Reading a minibinder's interface with a phage tail protein

The target, a phage tail protein or one domain of it: MAGFELKLQTAGWGEVDQVIGQASKKLDLAAARALRRTAQWLRTHSSREISQELRITQSPIRHRYNIFSKATAGEVKLWVGLQPIAVHYLGTPKQTTDGVSVGHRSYDGAFISPMKSSQRLVFRRKGRERLPIELVREDWEGPAMDVLERWEKRAHIYFVDQFEREARHVFAT

The starting binder, 74 residues long: QDFFLSPGALLNQDINSPPAKAFQEKIADLLAEELAEKAPGLSKEEIKKIAEEGAKKYVKRSIENYKEFEKEFQ

Structure prediction before any mutation:
């Protein structure tokens, strides 16, 4: 019995290995599709919520998002640039008595450049002298990270849901 | 700020976490269905065992791939 049973078991292992191998390729495809959907979902929802909470339009926020994928690993990186935002991207600067306003924000001691720039850049003096000057920027990293971390913590739920949907499609063909 | 989106990263790098177990369960169900269809000589007990081990190995590989993926992007 040992010889015959061993031969049957060996033949069964070859068939199982092929089935698992083919299924693993389908799982990888489903996972890659679900990962891409998850990255897009994270970008859409986090950028919308950051825009709402900080009262900043979505365009300057979404320009900070970059999605990278590695084809061989079925993996995705979402990179979000969190450096401060030059305030002229947050709305149309308006000169006021005390400085510059941009939307609902006020920047004391700031001034709009009278230069030939097509954009109305907002500057502030660094010291008491006329020079050097620097662009006025809005720090958004803290609130932005709070939103991003909240959505990232939910990402595994969305991923598993999307994986199941993609796998049903892939395995049906 | 980098957010790595892979099965390993999303599963908190822990194969025993609730998200990792949920993922393994869905994979095991898919593998069991494939085995039942394409390897009909297996018993239900054999299919379950092979599918569960296959799912665990797949998720473990995903966690290991995340570690290598993270190094590449630094």

The site includes a target strand around Val76 to Val80, met by the binder's N-terminal strand, and neighboring target helices, met by the binder's helices. All structures and outcomes here are computed, and none has been confirmed by experiment. Each variant is made from and compared with the template, the best design so far. Residues are the binder's unless labelled as the target's.

Suppose Leu10Ile + Lys38Arg were present. Would the binder become poorer? Prediction: no, about as good as before. Ile10 keeps target His156 and Phe159 but loses target Ala155, while Arg38 reaches target Val19. The starting design remains the template.

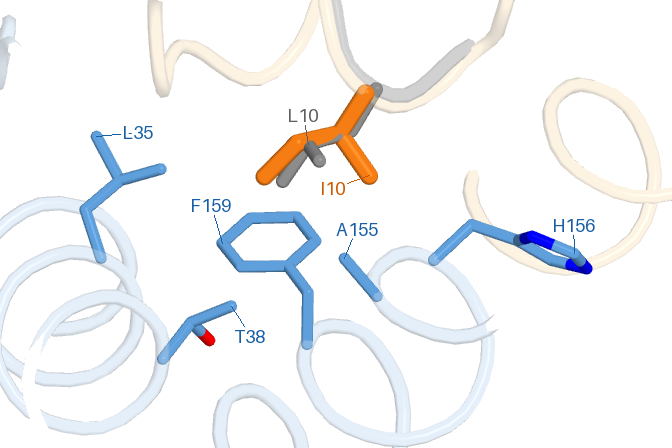
Leu10Ile near target Ala155, His156 and Phe159, with the old side chain gray, the new one orange and target residues blue. Throughout, dashed lines are the polar contacts of just the one model drawn; the text goes by what most predictions agree on, which may be fewer bonds.

Is binding lost with Leu31Val + Leu35Phe? Prediction: yes, it declines sharply. Leu31 rested against target Ile20, whereas the shorter valine only grazes target Ala23. Phe35 keeps leucine's partners, target Val16, Val19 and Ile20. Lost reach or an awkward ring could be responsible.

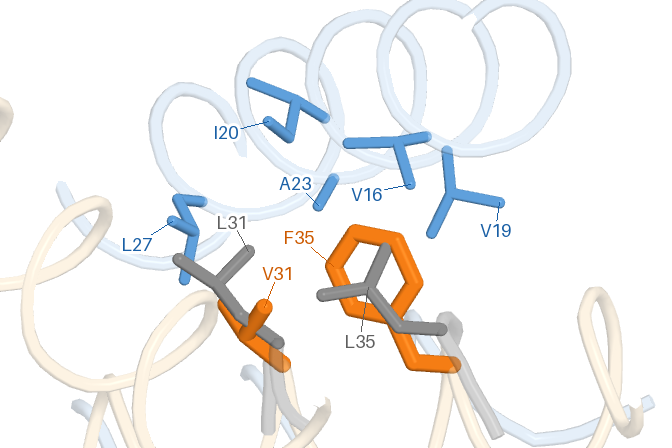
Leu31Val + Leu35Phe beside target Val16, Val19, Ile20 and Ala23.

If the Phe4Tyr + Leu35Ile + Glu72Asp variant were made, would it lose grip? Prediction: no, its grip stays about the same. Tyr4 still lies against target Lys77. Ile35 merely brushes target Val19 and Ile20, and Asp72 loses the salt bridge to target Lys70. A new hydrogen bond from Arg61 to target Ser24 may compensate.

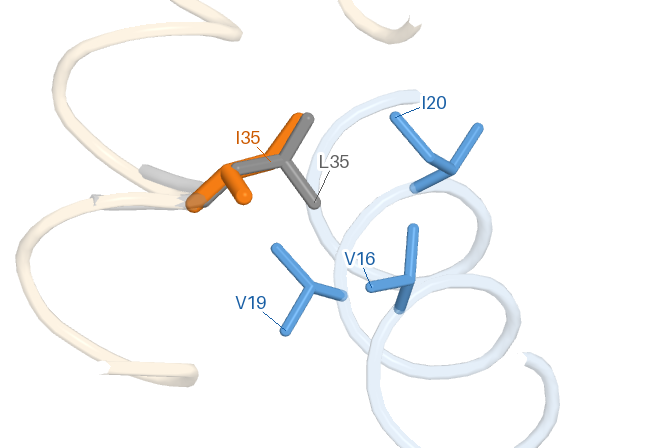
Leu35Ile beside target Val16, Val19 and Ile20.

Does Phe3Leu + Ile50Thr strengthen the binder's hold? Prediction: no, binding stays roughly where it was. Leu3 gives up the ring's contacts with target Val80, Met145, Leu148 and Glu152, but keeps its backbone hydrogen bond to target Leu78 and nestles against that residue. Thr50 largely withdraws from target Val16 and Ile20. These losses cost surprisingly little.

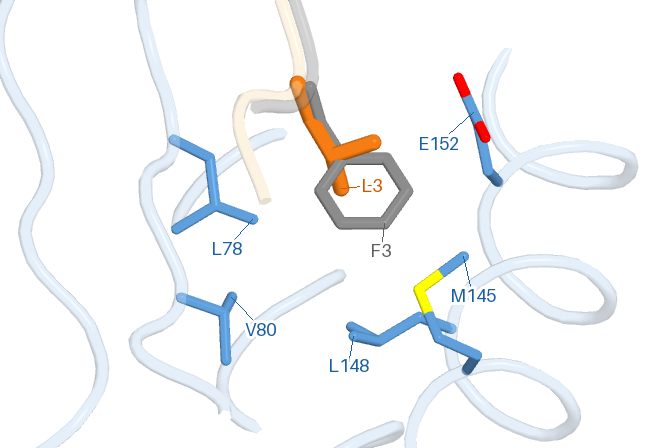
Phe3Leu among target Leu78, Val80, Met145 and Leu148.

Does the Leu5Phe + Arg61Met + Glu72Met variant gain or lose affinity? Prediction: neither, it is essentially unchanged. Phe5 adds target Leu35, Thr38, Leu42 and Leu78 to leucine's contacts, suggesting room for a larger hydrophobic group. Met61 only skims target Phe4, and Met72 forfeits the salt bridge, so gains and losses may cancel.

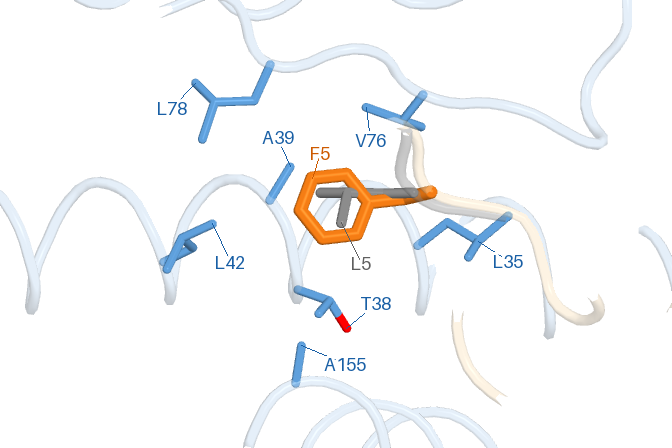
Leu5Phe among target Leu35, Thr38, Leu42 and Leu78.

What verdict describes the binding consequence of Phe3Asn + Glu34His + Leu35Gln? Prediction: decline. The binder shifts, and Asn3 pairs with the backbone of target Val80 instead of Leu78. His34 still meets target Phe171, but Gln35 retains only target Val16. Polar amides at positions 3 and 35 probably suit these oily surfaces poorly.

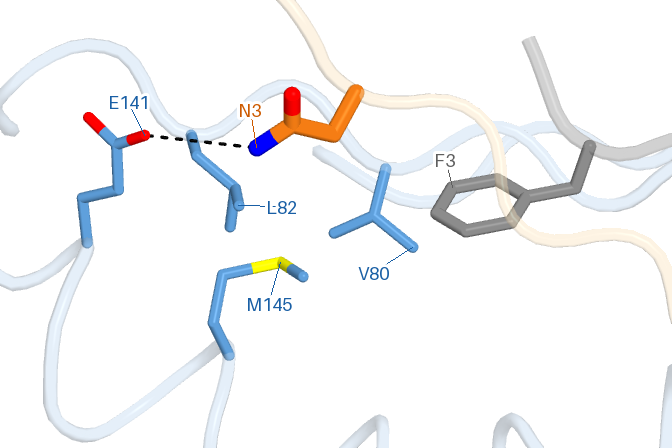
Phe3Asn near target Val80, Leu82 and Met145, with the old binder laid onto the new pose.

Suppose Asp2Asn + Phe69Tyr + Phe73Arg were present. Would the binder become poorer? Prediction: no, about as good as before. Residue 2 moves from target Lys77 to Trp79. Tyr69 loses most of its contact with the target strand, and Arg73 leaves target Phe68 and Lys77. This end of the last helix seems forgiving.

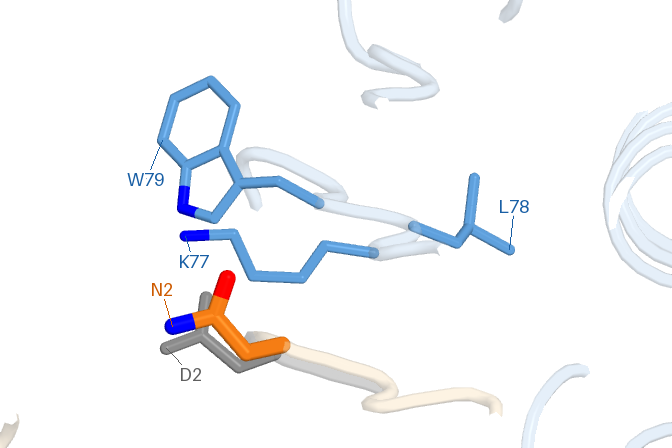
Asp2Asn beside target Lys77 and Trp79.

Is binding lost with Leu30Phe + Phe73Trp? Prediction: no, it is gained. Phe30 keeps target Ala167 and Phe171 and trades target Phe163 for Glu164 and Arg168, whose side-chain carbons can support a flat ring. Trp73 adds target Ser69 and Lys70. Either larger side chain may help, and this variant becomes the template.

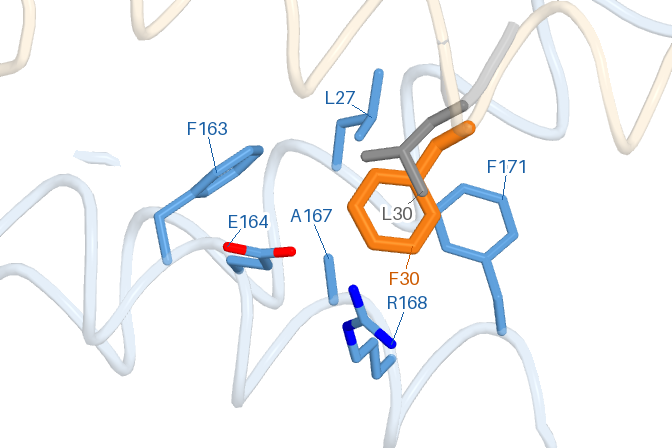
Leu30Phe beside target Glu164, Ala167, Arg168 and Phe171.

If the Phe3Tyr + Pro7Ile variant were made, would it lose grip? Prediction: no, its grip would tighten. The binder's strand slides by two residues, moving residue 3's backbone pairing from target Leu78 to Val80. Tyr3 keeps hydrophobic contacts and hydrogen-bonds to target Glu152. Pro7 touched target Leu35 and Phe159; Ile7 sits among target Leu35, Thr38, Ala39 and Val76 and pairs with that valine's backbone. Unlike proline, isoleucine has a backbone NH to donate, which may favor this alignment. Both mutations join the template.

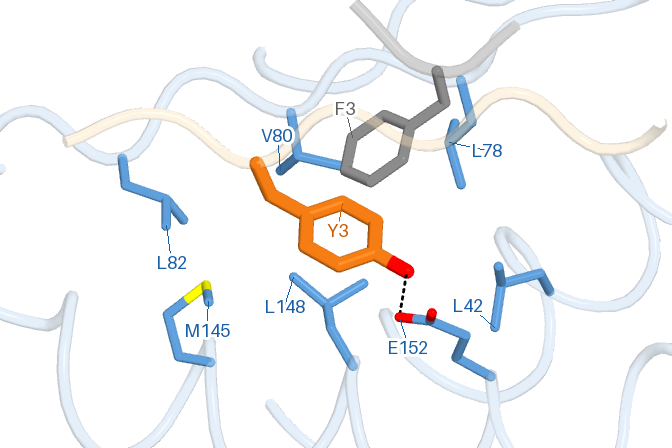
Phe3Tyr near target Val80, Met145, Leu148 and Glu152, with the old binder laid onto the new pose.

Does Tyr3Trp + Ile7Leu + Lys26Arg strengthen the binder's hold? Prediction: no, binding gets weaker. Trp3 remains well surrounded but loses the hydrogen bond to target Glu152, and Arg26 loses lysine's salt bridge to target Glu164. Leu7 keeps isoleucine's partners. The missing polar links are plausible causes.

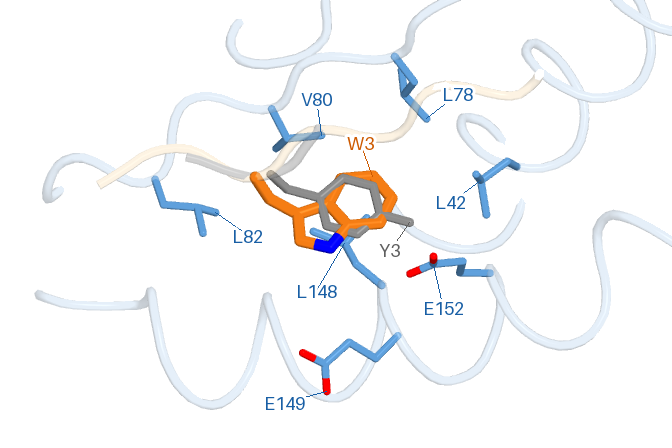
Tyr3Trp among target Leu78, Val80, Leu148 and Glu152.

Does the Phe4Gln + Tyr66Leu + Trp73Phe variant gain or lose affinity? Prediction: it gains affinity. Gln4 and Leu66 keep their predecessors' partners, target Trp79 and Glu75 respectively. The restored Phe73 adds target Trp79 to Phe68 and Lys77, and Ser6 gains a hydrogen bond to target Lys77. Smaller side chains may settle better along the strand, though none can be credited alone. This becomes the template.

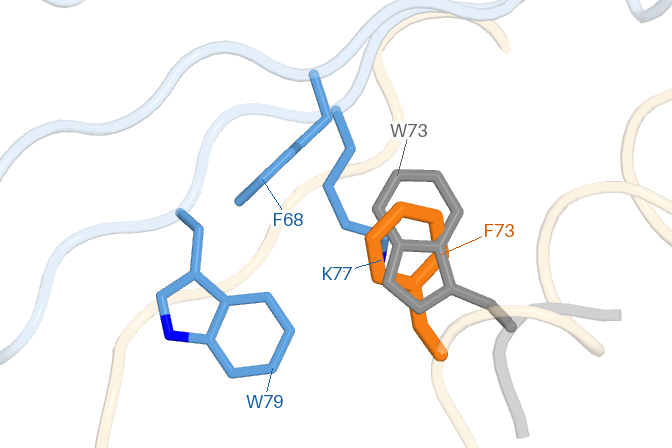
Trp73Phe beside target Phe68, Lys77 and Trp79.

What verdict describes the binding consequence of Lys38Arg + Pro40Glu + Lys49Phe? Prediction: none. Arg38, like lysine, touches target Val19 and leaves a positive charge near target Lys26. Residue 40 still only grazes target Glu15, and Phe49 loses contact with target Phe4. The template stays.

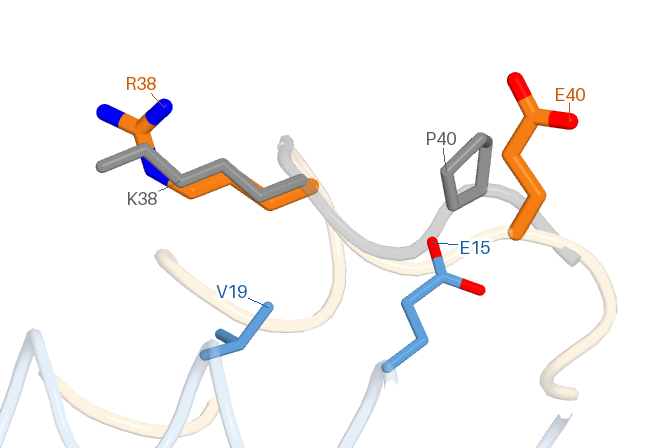
Lys38Arg + Pro40Glu near target Glu15 and Val19.

Suppose Leu5Tyr + Phe23Glu were present. Would the binder become poorer? Prediction: yes, poorer. Tyr5 keeps its backbone pairing with target Leu78 and adds target Leu42 and Ala155. Phe23 lay against target Phe159 and Phe163, but glutamate keeps only the latter. A charge against this aromatic patch is the likelier culprit.

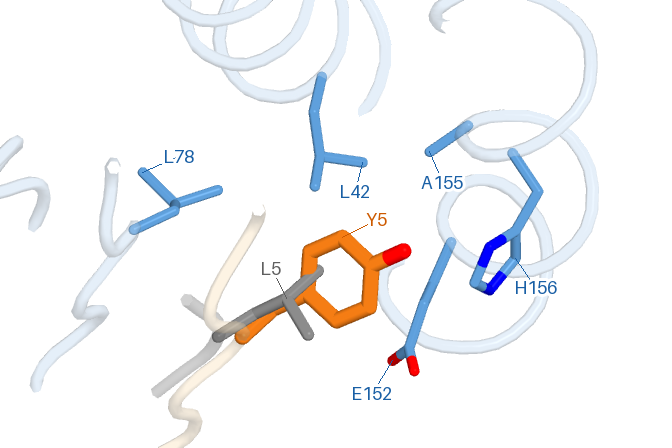
Leu5Tyr near target Leu42, Leu78, Glu152 and Ala155.

Is binding lost with Glu34Gln + Lys57Arg? Prediction: no, it is preserved. Gln34 leans on target Phe171 as glutamate did, so the charge there appears dispensable. Residue 57 has no lasting target contact in either form.

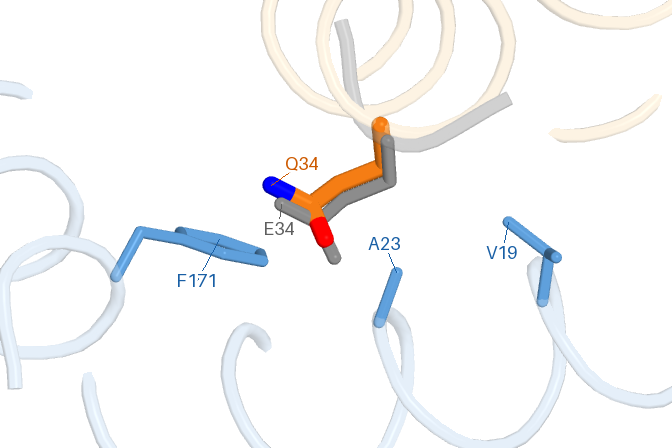
Glu34Gln near target Val19, Ala23 and Phe171.

If the Ile7Trp + Glu33Asp variant were made, would it lose grip? Prediction: yes, its grip would loosen. Trp7 keeps target Leu35 and Val76 but loses target Thr38, Ala39 and the backbone-to-backbone bond with Val76. Residue 33 makes no steady contact before or after, so the ring is probably too bulky for isoleucine's pocket.

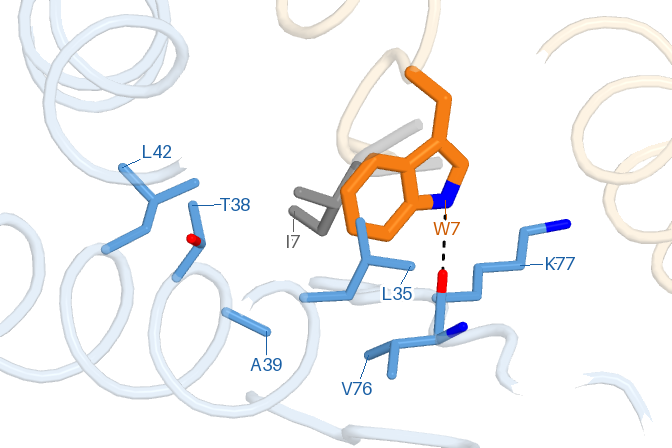
Ile7Trp among target Leu35, Thr38, Ala39 and Val76.

Does Ser6Leu + Leu10Val strengthen the binder's hold? Prediction: no, binding gets weaker. Leu6 touches target Lys77 but cannot replace serine's hydrogen bond, and Glu70's salt bridge to that lysine also disappears. Val10 no longer reaches target Ala155. Leaving the lysine without these polar partners may explain the decline.

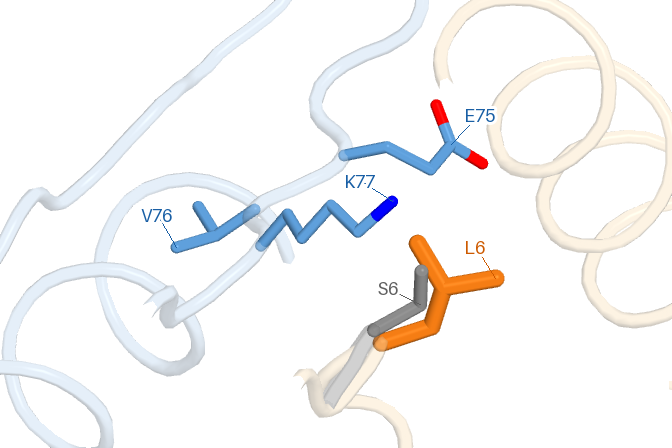
Ser6Leu beside target Glu75, Val76 and Lys77.

The best design overall carries Phe3Tyr + Phe4Gln + Pro7Ile + Leu30Phe + Tyr66Leu and is predicted to bind far better than the start, with a confidently modelled interface.

Its sequence: QDYQLSIGALLNQDINSPPAKAFQEKIADFLAEELAEKAPGLSKEEIKKIAEEGAKKYVKRSIENLKEFEKEFQ

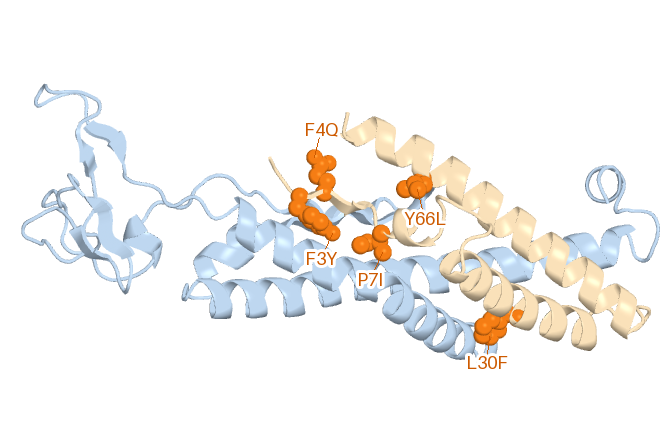
The final complex, with the target pale blue, the binder pale orange and side chains that differ from the start as orange spheres.

The predictions favor a strand whose positions 3, 5 and 7 pair with the backbone of target Val80, Leu78 and Val76. Tyrosine suits position 3, combining hydrophobic packing with a hydrogen bond to target Glu152. Position 7 favors a compact hydrophobic side chain such as isoleucine, and position 6 a small polar partner for target Lys77.

On the binder's second helix, they favor phenylalanines at 23 and 30 against the target helix bearing Phe159, Phe163 and Phe171, lysine at 26 for target Glu164, and leucines at 31 and 35 over target Ile20. Positions 34, 38, 57 and 72 appear tolerant. They disfavor tryptophan at 3 or 7, a charge at 23, polar amides at 3 and 35, and above all Leu31Val + Leu35Phe. Because mutations always came in groups, each single-position preference remains an inference.